User: The target is subunit 5A of cytochrome c oxidase, the last enzyme of the mitochondrial respiratory chain.

Target sequence: FGLLTFWLSSTLNVLCLTVALASRWYSHGREETDEEFDARWVTYFNKPDIDAWELRKGMNTLIGYDLVPEPKILDAALRACRRLNDLASAIRILEAVKDKAGPHKDIYPYVIQELRPTLDELGISTPEELGLDKL

Starting 80-residue minibinder: SAEELLAFLRSLERYRRFLRRRLRDPREKRAAVLRRAGGGSPEAQAEIARYEQLMAMAAKILADIDEEEAERIEEYLRSQ

Computed backbone of the complex, before any changes:
């Protein structure tokens, strides 16, 4: 019991350390911290005179990363959609979060819950509220 | 195989990084409400409750991920 449990525990510790290091490398590049990444994207979407081309380009680039975008980034992007009166882009952002959640289906409802004050303030309906998830 | 397990573990870590911040950030925002308002008004109480609900949801998802990881590692070790 003790020797087997110790061996299993040691193996799990090594695997956890290896995964943590590898995950940092795959998250969004090499030298940028998560906080720096988020701030760069918040600044991008908060540009007061962002145009439709810049919004779409930023969204496409953001959606291309293999990560669930932080709610603060999503907040900025949704506000940009509102400034451009672009509901279709707002819906696309929310659908992308659903896709990025992958097998962890509870992540999308969490993100919607965190964004609820923003969605209500901006008058943005979710795909579910529009009935698009039933198709 | 060990290769498949490592790929799976890498995928879980991306979600853990996201979810850990979902515990930290609402905790900081809740603390800010308490400093500003002391939690006495109905509006402050509702805001605090919202952050507590978000933390509870994130904690549940993290616990589910931890369980899934443990099950997958145990399955792999049994197959060796």
């Amino acid at each position: 019991f003790g020797l087997l449990t110790f061996w299993l525990s040691s193996t799990l510790n090594v695997l956890c350390l290896t995964v943590a290091l590898a995950s940092r490398w795959y998250s969004h590049g090499r030298e940028e911290t998560d906080e720096e990444f988020d701030a760069r994207w918040v600044t991008y979407f908060n540009k007061p005179d962002i145009d439709a081309w810049e919004l779409r380009k930023g969204m496409n680039t953001l959606i291309g990363y293999d990560l669930v975008p932080e709610p603060k980034i999503l907040d900025a992007a949704l506000r940009a959609c509102r400034r451009l009166n672009d509901l279709a882009s707002a819906i696309r952002i929310l659908e992308a979060v659903k896709d990025k959640a992958g097998p962890h289906k509870d992540i999308y409802p969490y993100v919607i819950q965190e964004l609820r004050p923003t969605l209500d303030e901006l008058g943005i309906s979710t795909p579910e509220e529009l009935g698009l998830d039933k198709l | 195989s060990a290769e498949e397990l490592l790929a799976f573990l890498r995928s879980l870590e991306r979600y853990r990084r996201f979810l850990r911040r979902r515990l930290r950030d609402p905790r900081e925002k809740r603390a800010a409400v308490l400093r500003r308002a002391g939690g006495g008004s109905p509006e402050a109480q509702a805001e605090i409750a919202r952050y507590e609900q978000l933390m509870a949801m994130a904690a549940k998802i993290l616990a589910d991920i931890d369980e899934e990881e443990a099950e997958r590692i145990e399955e792999y070790l049994r197959s060796q």

What is the site like?

Advisor: Two binder helices cover a hydrophobic patch around the target's Val68, Pro71, Ile107 and Tyr110, bordered by acidic residues. Every structure and binding outcome discussed here is computed, not measured.

User: What does R17L+L54V do?

Advisor: Binder Arg17 pairs with target Asp34, while Leu54 rests on the target's Tyr110, Gln113 and Glu114. The candidate is predicted to be severely damaging, with no reliable pose. Losing the charge or shortening the packing side chain could be responsible.

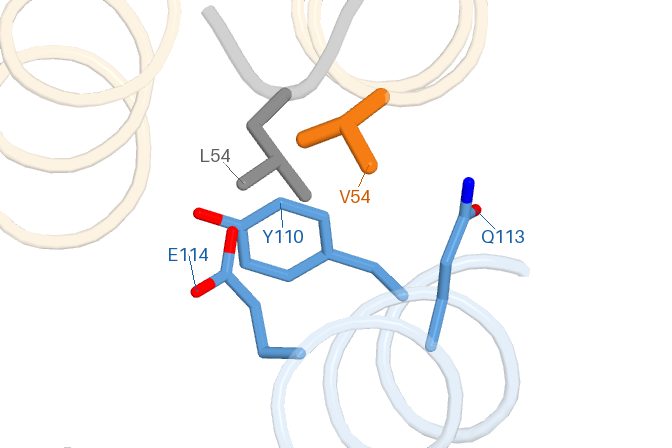
L54V by target Tyr110, Gln113 and Glu114, with the old side chain gray, the new orange and target residues blue. These views use one predicted model apiece and draw its polar contacts as dashes; the description keeps to bonds found in a majority of the models.

User: And S11H?

Advisor: Binder Ser11 has no consistent partner. This mutation is predicted to diminish binding. Histidine only grazes target Asp66, and nearby contacts with target Val19 and Ser23 disappear, though the cause is uncertain.

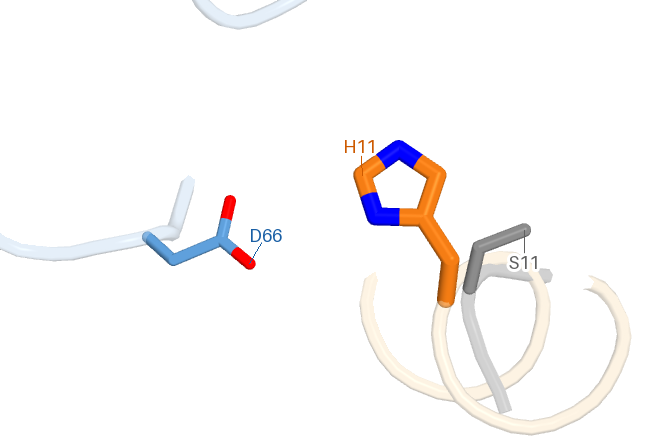
S11H beside target Asp66.

User: How about F18N+L54R+E69K?

Advisor: Binder Phe18 sits on target Val68, Pro71 and Val111, Leu54 meets target Tyr110, and Glu69 brushes target Cys16. Together the mutations are predicted to diminish binding sharply. No dependable pose emerges, plausibly because polar groups replace hydrophobic packing.

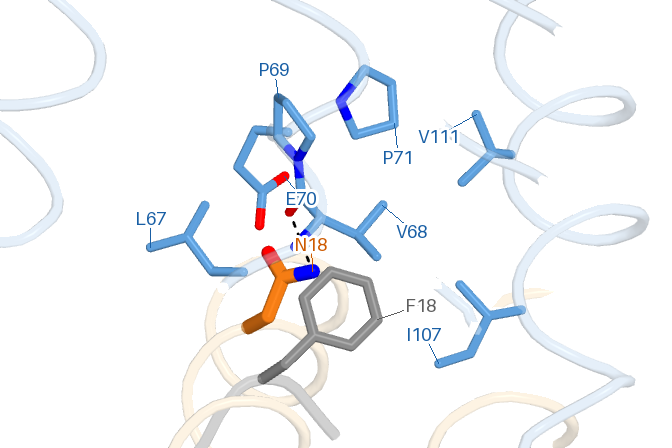
F18N among target Val68, Pro71, Ile107 and Val111.

User: What about F18H+R22K+E69D?

Advisor: Binder Phe18 and Glu69 start as just described; Arg22 bridges target Glu70 and Glu114 and lies against Pro71 and Tyr110. The set is predicted to be damaging. The pose shifts: His18 hydrogen-bonds to target Glu70 and Tyr110, Lys22 keeps only Glu114, and Asp69 has no steady contact. Polar bonds seem a poor trade for the lost packing.

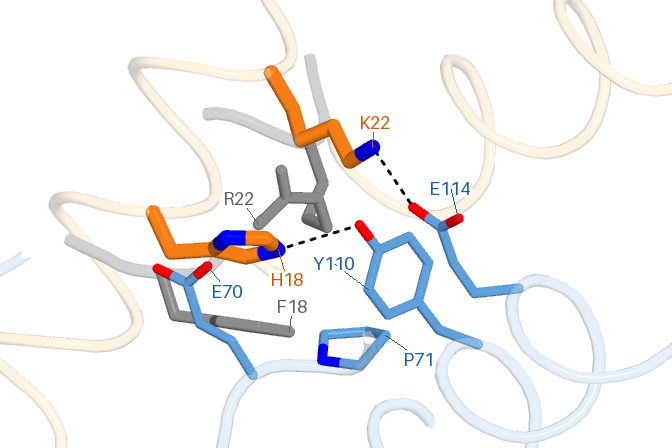
F18H and R22K near target Glu70, Pro71, Tyr110 and Glu114, with the old binder overlaid on the new pose.

User: How does L9V+L12Y+R21L fare?

Advisor: Binder Leu9 touches target Val19, Leu12 skims target His104, and Arg21 pairs with target Asp38 and Glu70. This candidate is predicted to be highly damaging. Its placement is unresolved, but leucine cannot make those salt bridges, which may contribute.

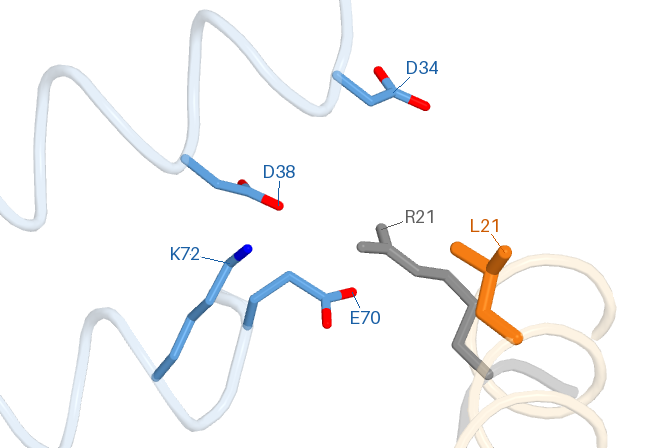
R21L near target Asp34, Asp38, Glu70 and Lys72.

User: What happens with R10E+Y15M+E43A?

Advisor: Binder Arg10 makes a backbone hydrogen bond with target Ser23, and Glu43 has no regular partner. Tyr15 nestles among target Val68, Ala101, His104 and Ile107, also bonding to the target's backbone. The combination is predicted to be tolerated, leaving the starting design as the current lead. Glu10 pairs with target Arg24, Met15 keeps much of the packing without the hydrogen bonds, and Ala43 stays uninvolved. Gains and losses may cancel.

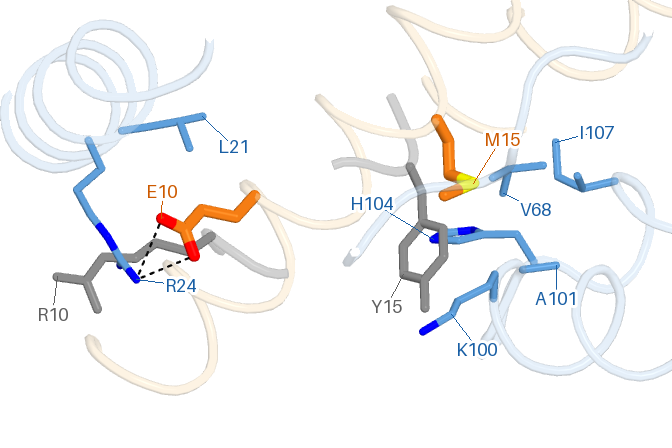
Y15M and R10E with target Leu21, Arg24, Val68, His104 and Ile107.

User: And L12N+D25E?

Advisor: Binder Leu12 hardly reaches target His104, and Asp25 sits near the like-charged target Glu70. The pair is predicted to boost binding and becomes the current lead. Asn12 hydrogen-bonds to His104, and binder Phe18 gains target Tyr110. Glu25 still faces Glu70, so the new bond is the likelier explanation, though neither mutation is isolated.

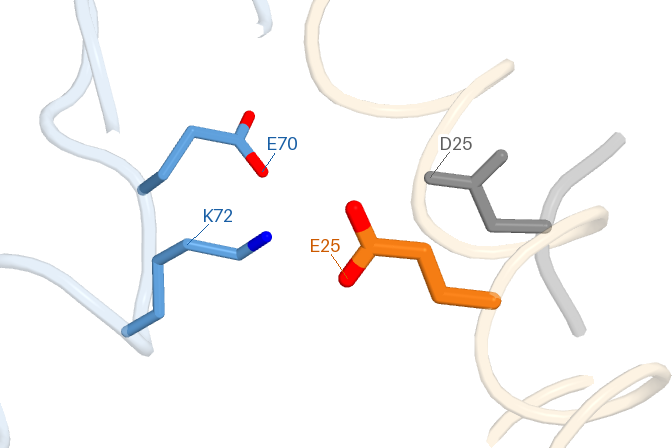
D25E near target Glu70 and Lys72.

User: What does E13D+F18L do?

Advisor: Binder Glu13 now lacks a steady contact, whereas Phe18 spans target Val68, Glu70, Pro71, Tyr110 and Val111. These mutations are predicted to diminish binding greatly, and no credible pose results. Leucine is hydrophobic too, so the ring's size and shape may matter, although Asp13 could also weaken the helix.

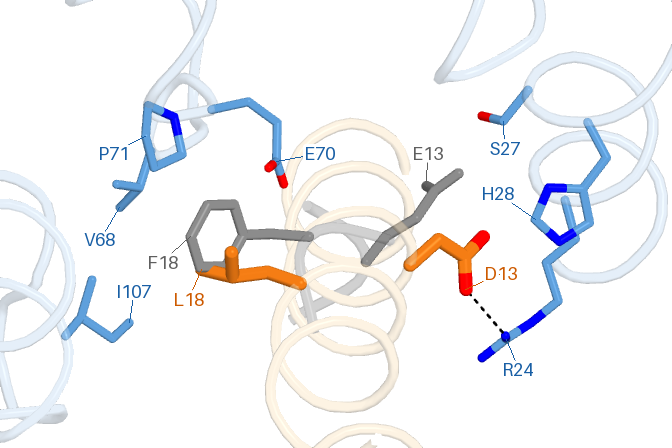
F18L and E13D with target Arg24, Ser27, Val68, Pro71 and Ile107.

User: What about R21T?

Advisor: Binder Arg21 bridges target Asp38 and Glu70, despite Lys72 nearby. Replacing it is predicted to be damaging. Threonine scarcely reaches Glu70, suggesting that this acidic spot needs a long, positive side chain.

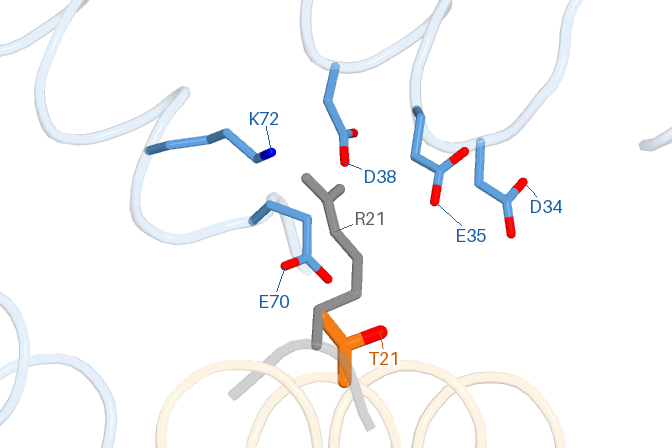
R21T near target Asp38, Glu70 and Lys72.

User: And E25Y+Q80I?

Advisor: Binder Glu25 neighbors target Glu70, and Gln80 has no stable contact. The candidate is predicted to be tolerated, without displacing the current lead. Tyr25 hydrogen-bonds to target Glu35, while Ile80 finds no partner. The like-charge pairing apparently costs little.

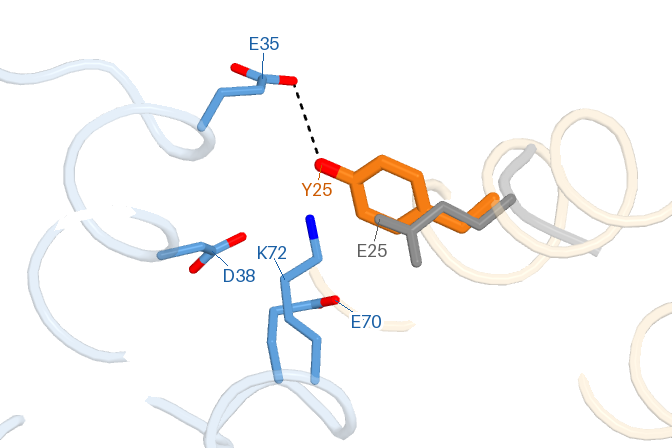
E25Y near target Glu35, Asp38, Glu70 and Lys72.

User: How about R14K+E25Q?

Advisor: Binder Arg14 pairs with target Asp66, and Glu25 again starts beside target Glu70. Predicted binding is essentially unchanged, so the current lead stays. Lysine preserves the salt bridge and Gln25 merely brushes target Glu114, which probably explains the tie.

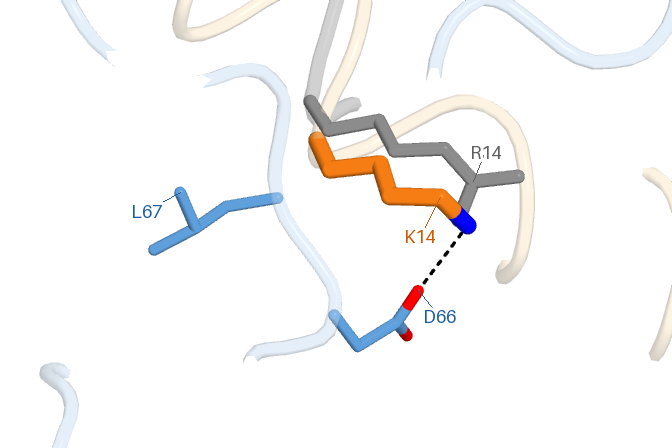
R14K by target Asp66 and Leu67.

User: What comes of Y15Q+R17H?

Advisor: Binder Tyr15 contacts target Val68, Ala101, Pro103, His104 and Ile107; Arg17 pairs with target Asp34. The mutations are predicted to diminish binding. Gln15 keeps Ile107 and bonds to the Ala101 backbone, while His17 touches target Tyr26 and holds Asp34 by a hydrogen bond. Thinner packing or the lost salt bridge could account for the drop.

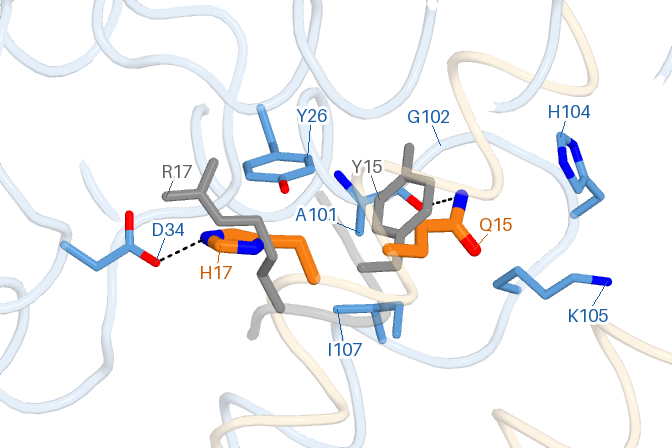
Y15Q and R17H with target Tyr26, Asp34, Ala101 and Ile107.

User: And R10E+R14M+D64K?

Advisor: Binder Arg10 now has no lasting contact, Arg14 pairs with target Asp66, and Asp64 faces the like-charged target Asp106. This set is predicted to be advantageous and takes over as the current lead. Glu10 meets target Leu21 and pairs with Arg24, Met14 lies along target Asp66 and Leu67, and Lys64 pairs with Asp106. Better charge matching probably helps, but the credit cannot be divided.

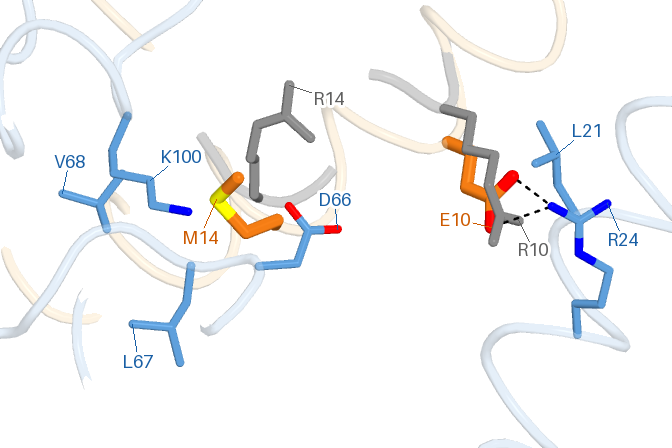
R14M and R10E with target Leu21, Arg24, Asp66 and Leu67.

User: What does R50F do?

Advisor: Binder Arg50 hydrogen-bonds to the backbone of target Glu114 and touches Pro117. The mutation is predicted to boost binding and joins the current lead. Phenylalanine rests against both residues; a flat ring on proline likely offers more than the flexible arginine's hydrogen bond.

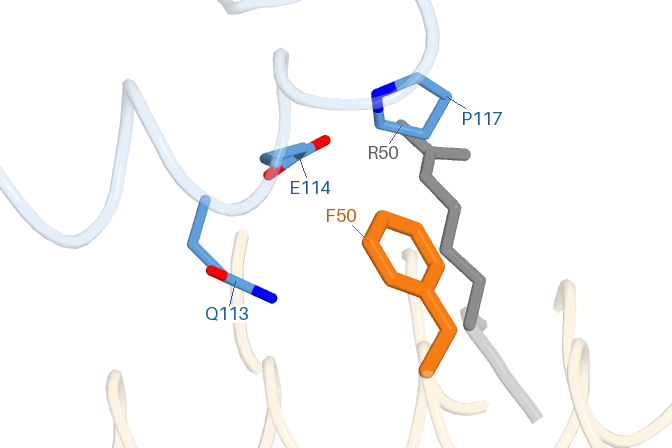
R50F by target Gln113, Glu114 and Pro117.

User: What about E25D?

Advisor: Binder Glu25 still lies near target Glu70. Reverting it is predicted to be tolerated, and the current lead keeps glutamate. Aspartate has the same charge and neighbor, while binder Arg24 picks up target Glu35. The tie suggests that Asn12 mattered more in the earlier pair.

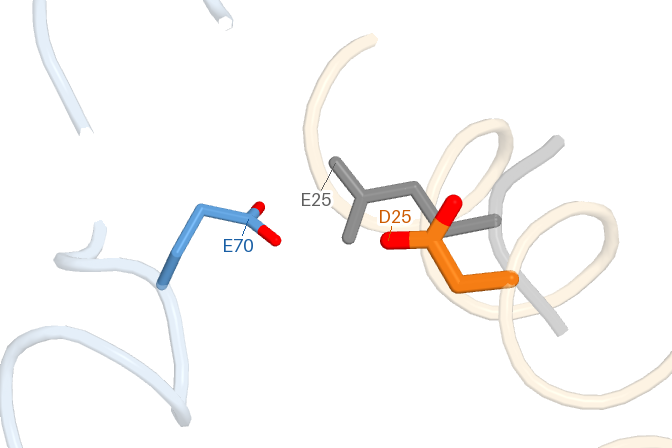
E25D beside target Glu70.

User: And S11H+A58V+E68F?

Advisor: Binder Ser11 has no fixed partner, Ala58 touches target Tyr110, and Glu68 grazes target His104. The candidate is predicted to be damaging and is not kept. His11 bonds to target Asp66, Val58 stays on Tyr110, and Phe68 meets His104. However, binder Glu10 loses its salt bridge to target Arg24 and Met14 leaves Asp66, so the added bulk may unsettle existing contacts.

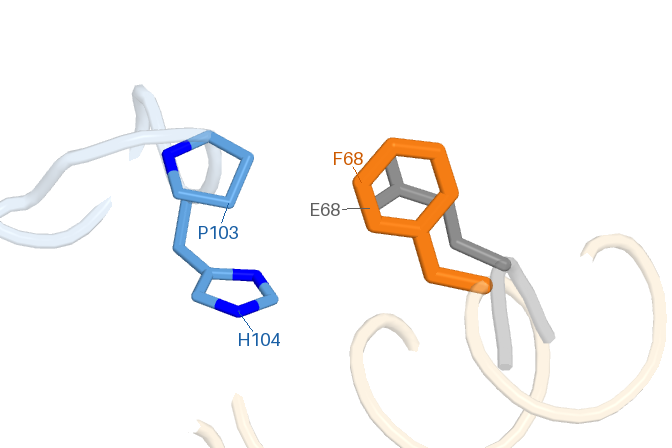
E68F by target Pro103 and His104.

User: Which design is best overall, and what does this target want?

Advisor: The best carries R10E+L12N+R14M+D25E+R50F+D64K. It is predicted to bind far better than the start, with a confidently modelled interface.

Final sequence: SAEELLAFLESNEMYRRFLRRRLREPREKRAAVLRRAGGGSPEAQAEIAFYEQLMAMAAKILAKIDEEEAERIEEYLRSQ

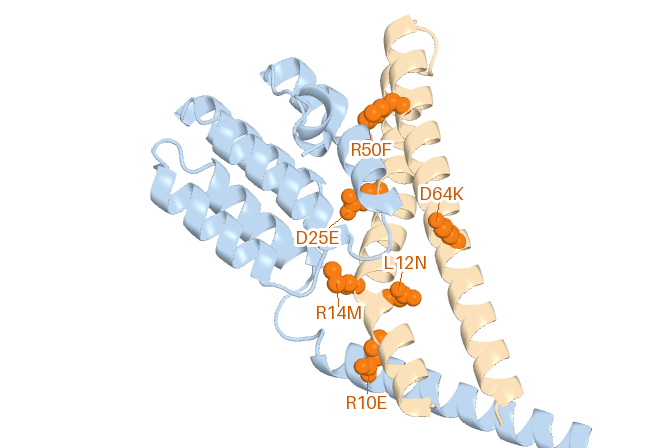
The final complex, with the target pale blue, the binder pale orange and side chains differing from the start as orange spheres.

The predictions favor a hydrophobic center: binder Phe18 over target Val68, Pro71 and Tyr110, tyrosine or perhaps methionine at binder position 15, Leu54 on target Tyr110, and Phe50 on target Pro117. Around it they favor matched charges, with binder Arg17, Arg21 and Arg22 facing target Asp34, Asp38, Glu70 and Glu114, binder Lys64 facing target Asp106, and binder Glu10 facing target Arg24. Binder Asn12 supplies a hydrogen bond to target His104, while positions 14 and 25 accept several side chains.

They disfavor shortening binder Arg21 to threonine and placing histidine at position 11. Smaller or polar replacements for Phe18, or replacing Arg17 or Leu54, also look risky, although that evidence comes only from combined mutations.